Changing a minibinder against a thioredoxin domain-containing protein from Elysia, one variant at a time

The target is a thioredoxin domain-containing protein from Elysia, and the sequence shown may be one domain of it: MPGYVLAALAPWLKSLAALSTATLHRGWGENIEWHSFNDAMKKAASENKHIMVIIHVMTCPACISNKYWFSRSKAIAELSQHFVMVNAQPSEIPRVIKELAPDGHYVPRILFMTPNGRVLRGVGTGHPEYNYVYMDEHQLVRNMKNLATRGAR
The binder is a 64-residue minibinder, and its starting sequence, the first reference, is: MKVRFGDAEFELDPEARTLTLTKPAADGKIAPDLSRPVVRDFGNFWVAAVRDGDDVWDVIVPKP

Predicted structure:
């Protein structure tokens, strides 16, 4: 029954596509389509979408804490479809892109960019020193909703 | 409390405001940044001052 076996493998082929995106999730959520930074810049421009960039170090305490609530949020997963989603360690970001550290060198940072790659510095938590550190999903979800309904320019 | 950054580990004492290296990184480059206060309190998180060679980092540490 070769045809039936191939039909039975079709769900596995869809799983392989999901697994392909899962190699980039790094614990931030398997149900989100993750892109490398460079691929994200191209995709965002072509689809006129905002970019969400998470800058992290795998072992840092707040990065681990953020992964816990971020990856478990159904709201973030649903909202992610309106964005091009990126998680990157500092070494994976081109050094010429200095706008991704507008208030200093700390992790984690969650930043939003326009489709043409401009960092939206006003979109954060409002903290005077660590504007792009989120302690829970509530303010992040609010910011995502605002950008999703505003549309990309 | 234990704080990791890269393959290094520290003991952070929030009352004493100290950061002590307890497990060195393999390349030996990660250390507390003694040029500034090594632990600062921001209410719902601490910030640990760490350097990785010449790179200066603020390590965000959530409170329990």
């Amino acid at each position: 029954m070769p045809g039936y076996v191939l039909a039975a493998l079709a769900p596995w082929l869809k799983s392989l596509a999901a697994l392909s995106t899962a190699t980039l999730h790094r614990g931030w959520g398997e149900n989100i389509e993750w892109h490398s930074f460079n691929d994200a810049m191209k995709k965002a421009a072509s689809e006129n979408k905002h970019i969400m960039v998470i800058i992290h170090v795998m072992t840092c305490p707040a990065c681990i804490s953020n992964k816990y609530w971020f990856s478990r949020s159904k709201a973030i997963a649903e909202l992610s479809q309106h964005f091009v989603m990126v998680n990157a360690q500092p070494s994976e970001i081109p050094r010429v892109i200095k706008e991704l550290a507008p208030d200093g060198h700390y992790v984690p940072r969650i930043l939003f960019m326009t489709p043409n790659g401009r960092v939206l510095r006003g979109v954060g938590t409002g903290h005077p020193e660590y504007n792009y550190v989120y302690m829970d999903e509530h303010q992040l979800v609010r910011n995502m909703k605002n950008l999703a309904t505003r549309g990309a320019r | 409390m234990k704080v990791r950054f890269g393959d290094a580990e520290f003991e952070l004492d929030p009352e004493a405001r100290t950061l002590t290296l307890t497990k060195p990184a393999a390349d030996g480059k990660i250390a507390p940044d003694l040029s500034r206060p090594v632990v600062r309190d921001f209410g719902n998180f601490w910030v640990a001052a760490v350097r990785d060679g010449d790179d200066v980092w603020d390590v965000i540490v959530p409170k329990p």
Every structure and every binding effect described here is a model's prediction, not a laboratory result, and whether any of these designs really binds is unknown.

Variant 1 makes one change to the binder, I60Q, in strand 7. A branched, nonpolar side chain gives way to a polar amide of similar length. How does binding respond?

Prediction: I60Q is computed to be strongly unfavorable, so the starting design remains the reference. There, Ile60 pairs backbone to backbone with the target's Ala62, and its side chain lies against Ala62, Pro108, Tyr130 and Val133. With Gln60 the model finds no placement it trusts, so there are no new contacts to compare. A likely reason is polarity: an amide is poorly suited to surroundings this nonpolar.

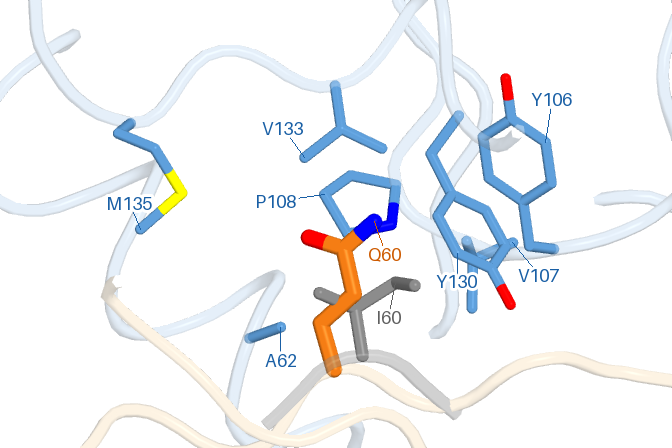
Close-up of I60Q, with the old side chain in gray, the new one in orange and the target's Ala62, Tyr106, Val107, Pro108, Tyr130, Val133 and Met135 in blue. In every panel, a dashed line is a polar contact in that particular model; only those that persist from model to model count as bonds in the text.

Variant 2 changes L34R, in a binder loop. A nonpolar side chain becomes a long, positively charged one. Does the charge matter here?

Prediction: computed binding stays about level, and the reference is kept. Neither Leu34 nor Arg34 makes a steady contact with the target. The simplest inference is that this position lies too far from the interface for its side chain to count for much.

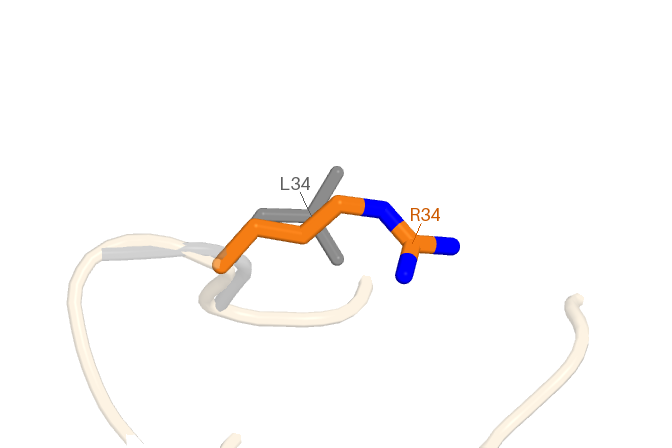
Close-up of L34R, where no target residue is close enough to be drawn.

Variant 3 makes two changes in strand 7, D58L and I60F. The first replaces a negative charge with a nonpolar side chain, and the second replaces a branched side chain with an aromatic ring. What do they do together?

Prediction: the pair is predicted to impair binding severely, and the reference does not change. In the reference, Asp58 pairs through its backbone with the target's His105, lies against Tyr106 and Tyr130, and hydrogen-bonds to Tyr130. Ile60 has the contacts described for variant 1. The model gives no reliable pose for the double variant. Leu58 cannot offer the polar group that Asp58 has, and Phe60 is bulkier than isoleucine, but this result cannot say which change does the harm.

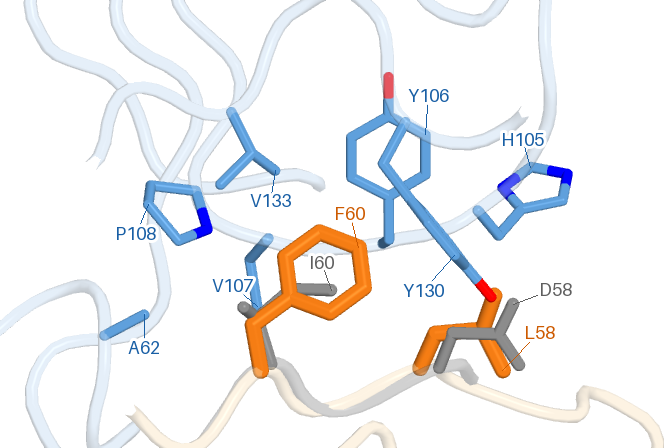
Close-up of D58L and I60F, with the variant laid onto the earlier design's pose, near the target's Ala62, His105, Tyr106, Val107, Pro108, Tyr130 and Val133.

Variant 4 makes two changes in binder loops, E15A and N44E. One removes a negative charge, and the other adds one on a slightly longer side chain. Is the trade worthwhile?

Prediction: together the changes are predicted to improve binding, and both are carried forward in a new reference. Residue 15 has no steady target contact before or after. At residue 44, Asn only grazes the target's Met135, while Glu rests firmly against it, perhaps because it is longer. That contact is the visible difference, but the two changes are not separated, so neither earns the credit alone.

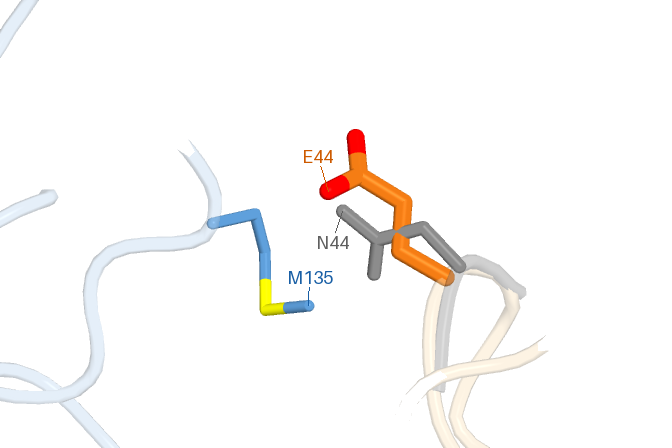
Close-up of N44E beside the target's Met135.

Variant 5 changes F42E, in the loop after strand 5. A large aromatic ring is replaced by a negatively charged side chain. Can charge do the ring's work?

Prediction: computed binding goes far down, and the reference stands. Phe42 lies against the target's His127, Glu129 and Tyr130. Glu42 still touches His127 and Tyr130 and even gains a hydrogen bond to His127, while the binder's Val59 picks up a contact with Pro61. However, Glu42 also sits close to the target's Glu129. Repulsion between these two negative charges, along with the lost ring, probably outweighs the gains.

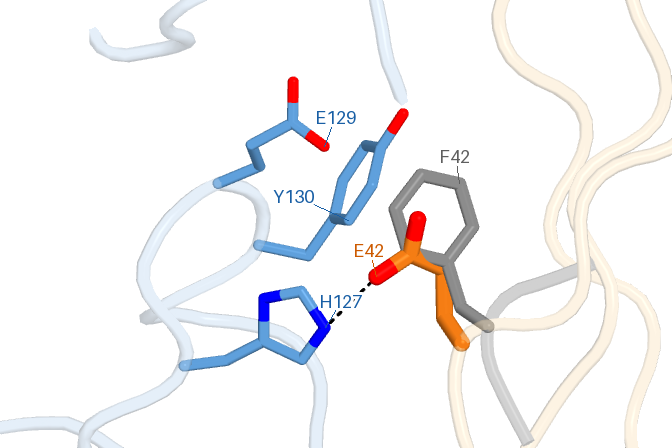
Close-up of F42E beside the target's His127, Glu129 and Tyr130.

Variant 6 returns to strand 7 with I60M. Methionine is nonpolar too, but unbranched and more flexible. Is being nonpolar enough?

Prediction: I60M is predicted to diminish binding greatly, leaving the reference in place. In this reference Ile60 is more engaged than in the starting design: its backbone pairs with both Ala62 and Val107 of the target, and its side chain meets Ala62, Tyr106, Val107, Pro108, Tyr130 and Val133. Met60 yields no dependable pose. Since polarity cannot be the main objection to methionine, the shape of the side chain is the better guess.

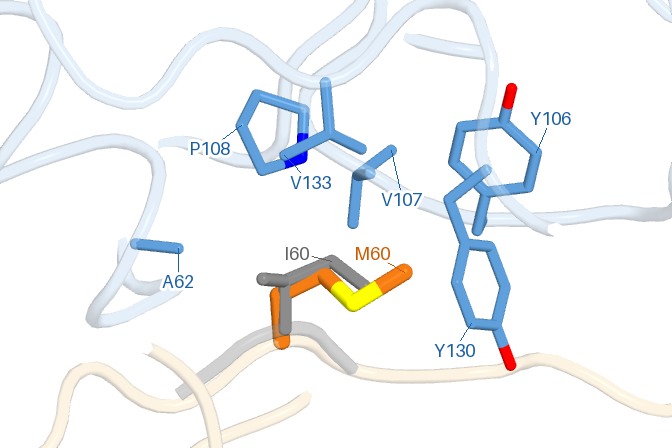
Close-up of I60M near the target's Ala62, Tyr106, Val107, Pro108, Tyr130 and Val133.

Variant 7 tests I60F by itself, without the change at residue 58 that came with it earlier. Does the aromatic ring fare better alone?

Prediction: no, I60F alone is computed to be highly unfavorable, and the reference is unchanged. Ile60 has the same broad set of contacts as in variant 6, and Phe60 leaves the model without a convincing placement. The ring is nonpolar but larger than isoleucine, so a limit on size is a reasonable inference. The result also shows that I60F is enough to cause a large predicted loss without D58L.

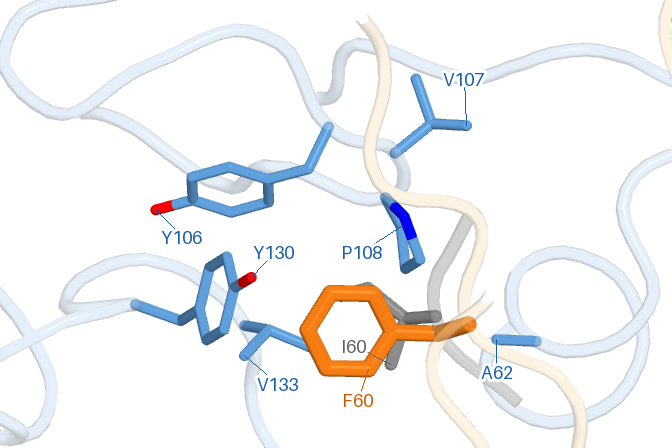
Close-up of I60F near the target's Ala62, Tyr106, Val107, Pro108, Tyr130 and Val133.

Variant 8 combines F42L, in the loop, with I60L, in strand 7. Leucine is smaller than phenylalanine and has the same atoms as isoleucine, branched at a different point. Are these gentle swaps tolerated?

Prediction: computed binding drops sharply, and the reference holds. Phe42 gives up a ring that rests against the target's His127, Glu129 and Tyr130, and Ile60 gives up its place among Ala62, Val107 and their neighbors. No trustworthy pose emerges. Either the missing ring or the altered branching could be responsible, and the pair does not tell them apart.

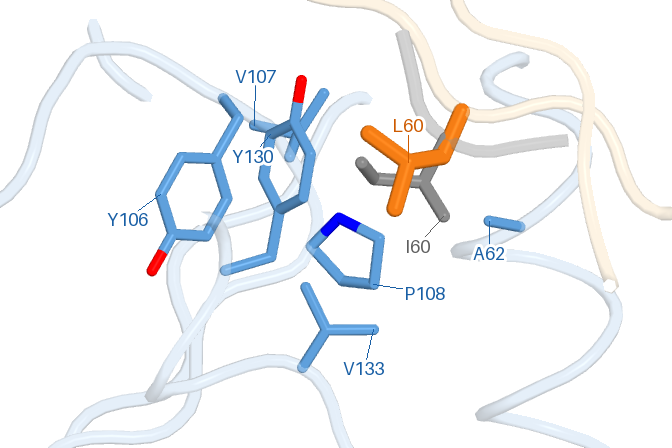
Close-up of I60L near the target's Ala62, Tyr106, Val107, Pro108, Tyr130 and Val133.

Variant 9 pairs R40K, in strand 5, with I60E, in strand 7. The first keeps a positive charge, while the second puts a negative charge where isoleucine was. What is the joint effect?

Prediction: the pair is predicted to impair binding severely, so the reference carries on. Arg40 forms a salt bridge with the target's Glu129 and a hydrogen bond to Tyr130, and Ile60 sits in its largely nonpolar surroundings. The model cannot place the variant with confidence. A charge at residue 60 is the likelier problem, since lysine keeps the sign of arginine, but the changes are not tested separately.

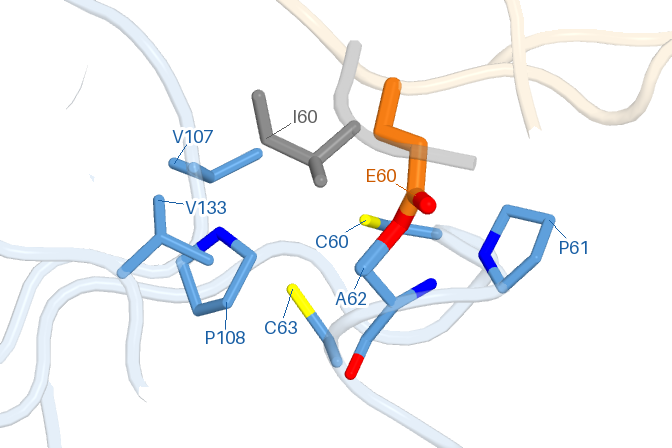
Close-up of I60E near the target's Cys60, Pro61, Ala62, Cys63, Val107, Pro108 and Val133.

Variant 10 combines R4T, in strand 1, with F45L, in strand 6. One shortens a charged side chain to a small polar one, and the other replaces a ring with a smaller nonpolar group. Which way does binding move?

Prediction: computed binding goes down, plainly though less drastically than in variant 9, and the reference is retained. Arg4 lies against the target's Thr59. Thr4 does too, and its side chain adds a hydrogen bond to Thr59's backbone. Phe45 rests against His127, Tyr130 and Met135, whereas Leu45 only brushes Val133 and Met135. The binder's Phe42 also loses His127. The smaller side chain at residue 45 may explain the loss, but R4T cannot be cleared.

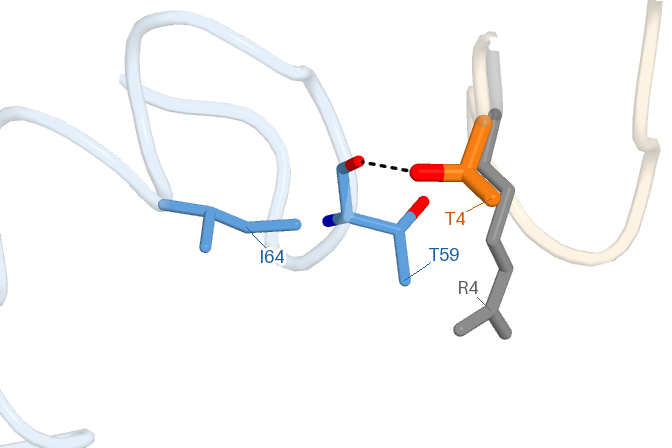
Close-up of R4T beside the target's Thr59 and Ile64.

Variant 11 joins F42S, in the loop, to I60F, in strand 7. A ring disappears at one position and appears at the other. Do they compensate?

Prediction: they do not, as the combination is computed to be strongly unfavorable and the reference remains. Ser42 is too small to replace the ring that Phe42 sets against the target's His127, Glu129 and Tyr130. Phe60 has already shown a large predicted loss alone, which could account for this result. No reliable pose is available, so any extra cost of F42S stays unknown.

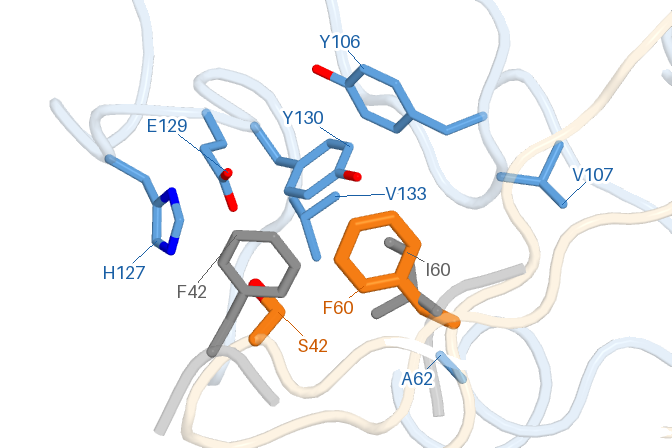
Close-up of F42S and I60F near the target's Ala62, Tyr106, Val107, His127, Glu129, Tyr130 and Val133.

Variant 12 changes I60W, in strand 7, bringing in the largest of the natural side chains. Could more surface mean more contact?

Prediction: I60W is predicted to diminish binding greatly, and the reference is not replaced. Ile60 already meets six target residues, from Ala62 to Val133, and Trp60 gives no pose the model can stand behind. Excess bulk is the natural inference, in keeping with the result for I60F.

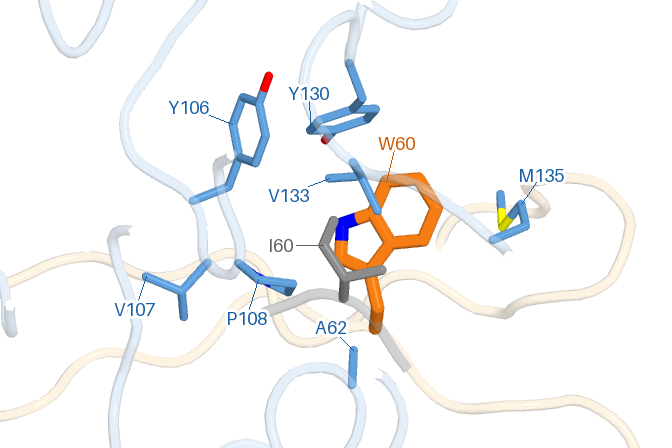
Close-up of I60W near the target's Ala62, Tyr106, Val107, Pro108, Tyr130, Val133 and Met135.

Variant 13 makes two changes, F45L in strand 6 and D58N in strand 7. Asparagine is close to aspartate in size but has no charge. How do the two fare?

Prediction: computed binding falls a long way, and the reference is kept. Phe45 covers the target's His127, Tyr130 and Met135. Asp58 pairs through its backbone with His105 and Val107, touches Tyr106 and Tyr130, and hydrogen-bonds to Tyr130. The model commits to no pose for the variant. Loss of the ring, loss of the charge or both may matter, and the result does not separate them.

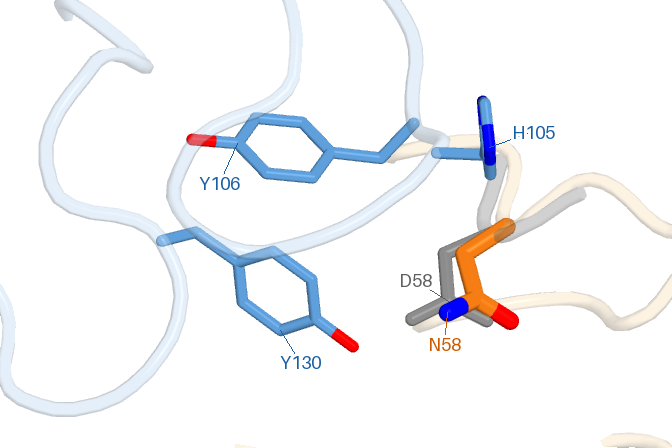
Close-up of D58N beside the target's His105, Tyr106 and Tyr130.

Variant 14 changes V56H, at the beginning of strand 7. A small nonpolar side chain becomes a polar aromatic one. Does it help or hurt?

Prediction: V56H is predicted to boost binding, and it joins E15A and N44E in a new reference. The contacts do not explain why. Val56 and His56 each come only marginally near the target's His105, and the binder's Phe42 loses its contact with His127.

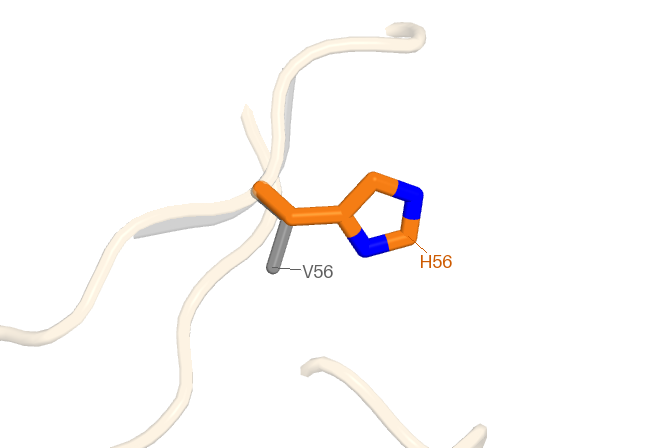
Close-up of V56H, where no target residue is close enough to be drawn.

Variant 15 pairs R40A, in strand 5, with V61Y, in strand 7. One removes a long charged side chain, and the other enlarges a small nonpolar one. What follows?

Prediction: together they are predicted to impair binding severely, and the reference stays. Here Arg40 hydrogen-bonds to the target's Tyr130, which the short, nonpolar side chain of Ala40 cannot do. Val61 lies against Pro61, and tyrosine may be too large there. With no dependable pose, the blame cannot be divided.

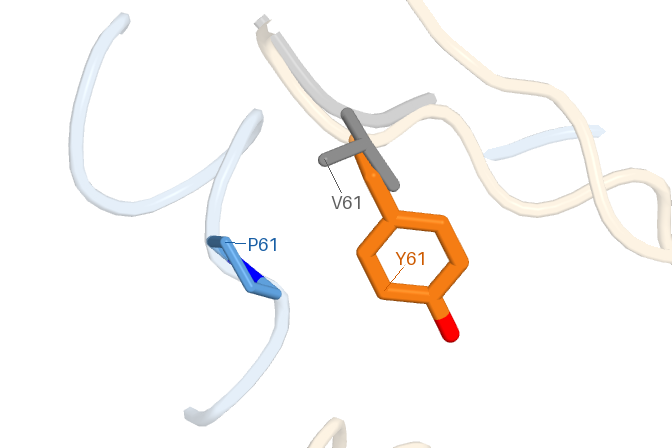
Close-up of V61Y beside the target's Pro61.

Variant 16 changes D41E, in strand 5. The charge is kept and the side chain grows slightly longer. Can so small a change matter?

Prediction: yes, D41E is computed to be highly unfavorable, and the reference is unaltered. Neither Asp41 nor Glu41 makes a steady target contact, and the neighboring Phe42 even regains His127. The listed contacts offer no explanation for so large a loss.

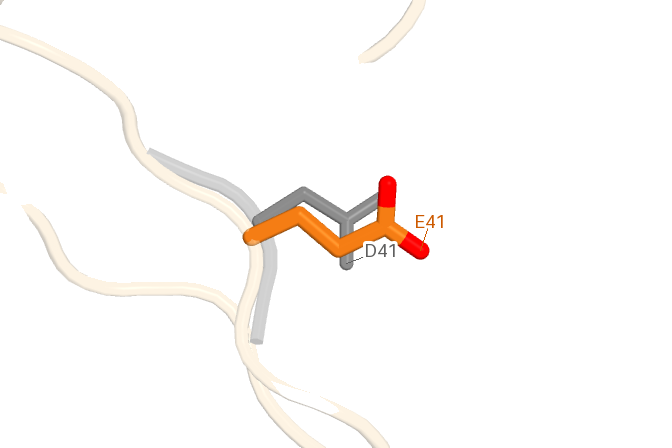
Close-up of D41E, where no target residue is close enough to be drawn.

Variant 17 changes F42Y, in the loop. The ring stays and gains a hydroxyl group. Does the added polar group pay off?

Prediction: computed binding is essentially unchanged, so the reference keeps Phe42. Phe42 rests against the target's Glu129 and Tyr130. Tyr42 keeps both contacts, adds His127 and forms a hydrogen bond to Glu129. Tyrosine preserves the aromatic ring, which may be why it is tolerated, yet the extra contacts bring no clear predicted gain.

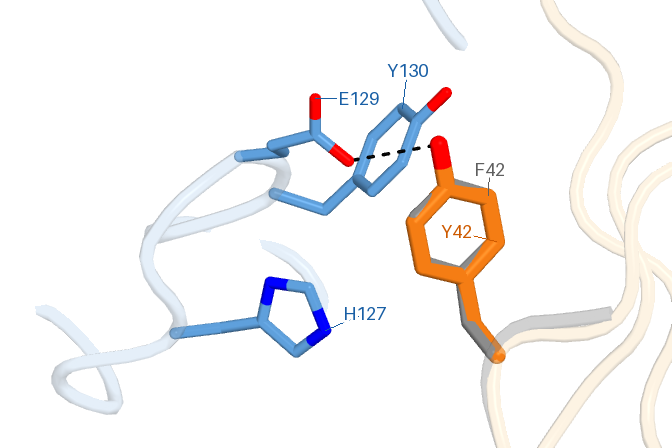
Close-up of F42Y beside the target's His127, Glu129 and Tyr130.

The best design overall is the reference that carries E15A, N44E and V56H, and it is predicted to bind far better than the starting design: MKVRFGDAEFELDPAARTLTLTKPAADGKIAPDLSRPVVRDFGEFWVAAVRDGDDHWDVIVPKP

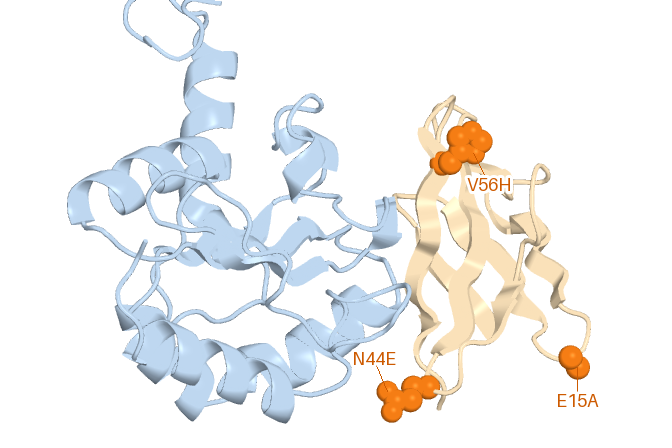
The whole complex, with the target in pale blue, the binder in pale orange and the side chains that differ from the start shown as orange spheres.

What does this target want from a binder? The predictions most clearly favor isoleucine at residue 60, among the target's Ala62, Tyr106, Val107, Pro108, Tyr130 and Val133. Gln, Met, Phe and Trp each bring a large predicted loss alone, and Leu and Glu do so in company. Polar, charged, bulky and merely nonpolar replacements are all best avoided there.

Residue 42 favors an aromatic ring against Glu129 and Tyr130. Phe and Tyr are predicted to be about equal, while a negative charge near Glu129 is a poor choice. A contact with His127 is no reliable guide, since it comes and goes without tracking the outcome.

Other advice is more tentative. An aromatic ring at residue 45, aspartate at 58 and arginine at 40 all have sensible contacts, but their replacements are tested only in pairs. Trp57, which lies against Pro90, His105, Tyr106 and Val107, is never changed, so its importance is inferred from contacts alone.

Away from the main contacts, residue 34 tolerates a change, whereas Asp41 is best left alone even though its role is unexplained. Glu44 with Ala15, and His56, are favored by the predictions, although the contacts give only a partial reason for the first pair and none for the last.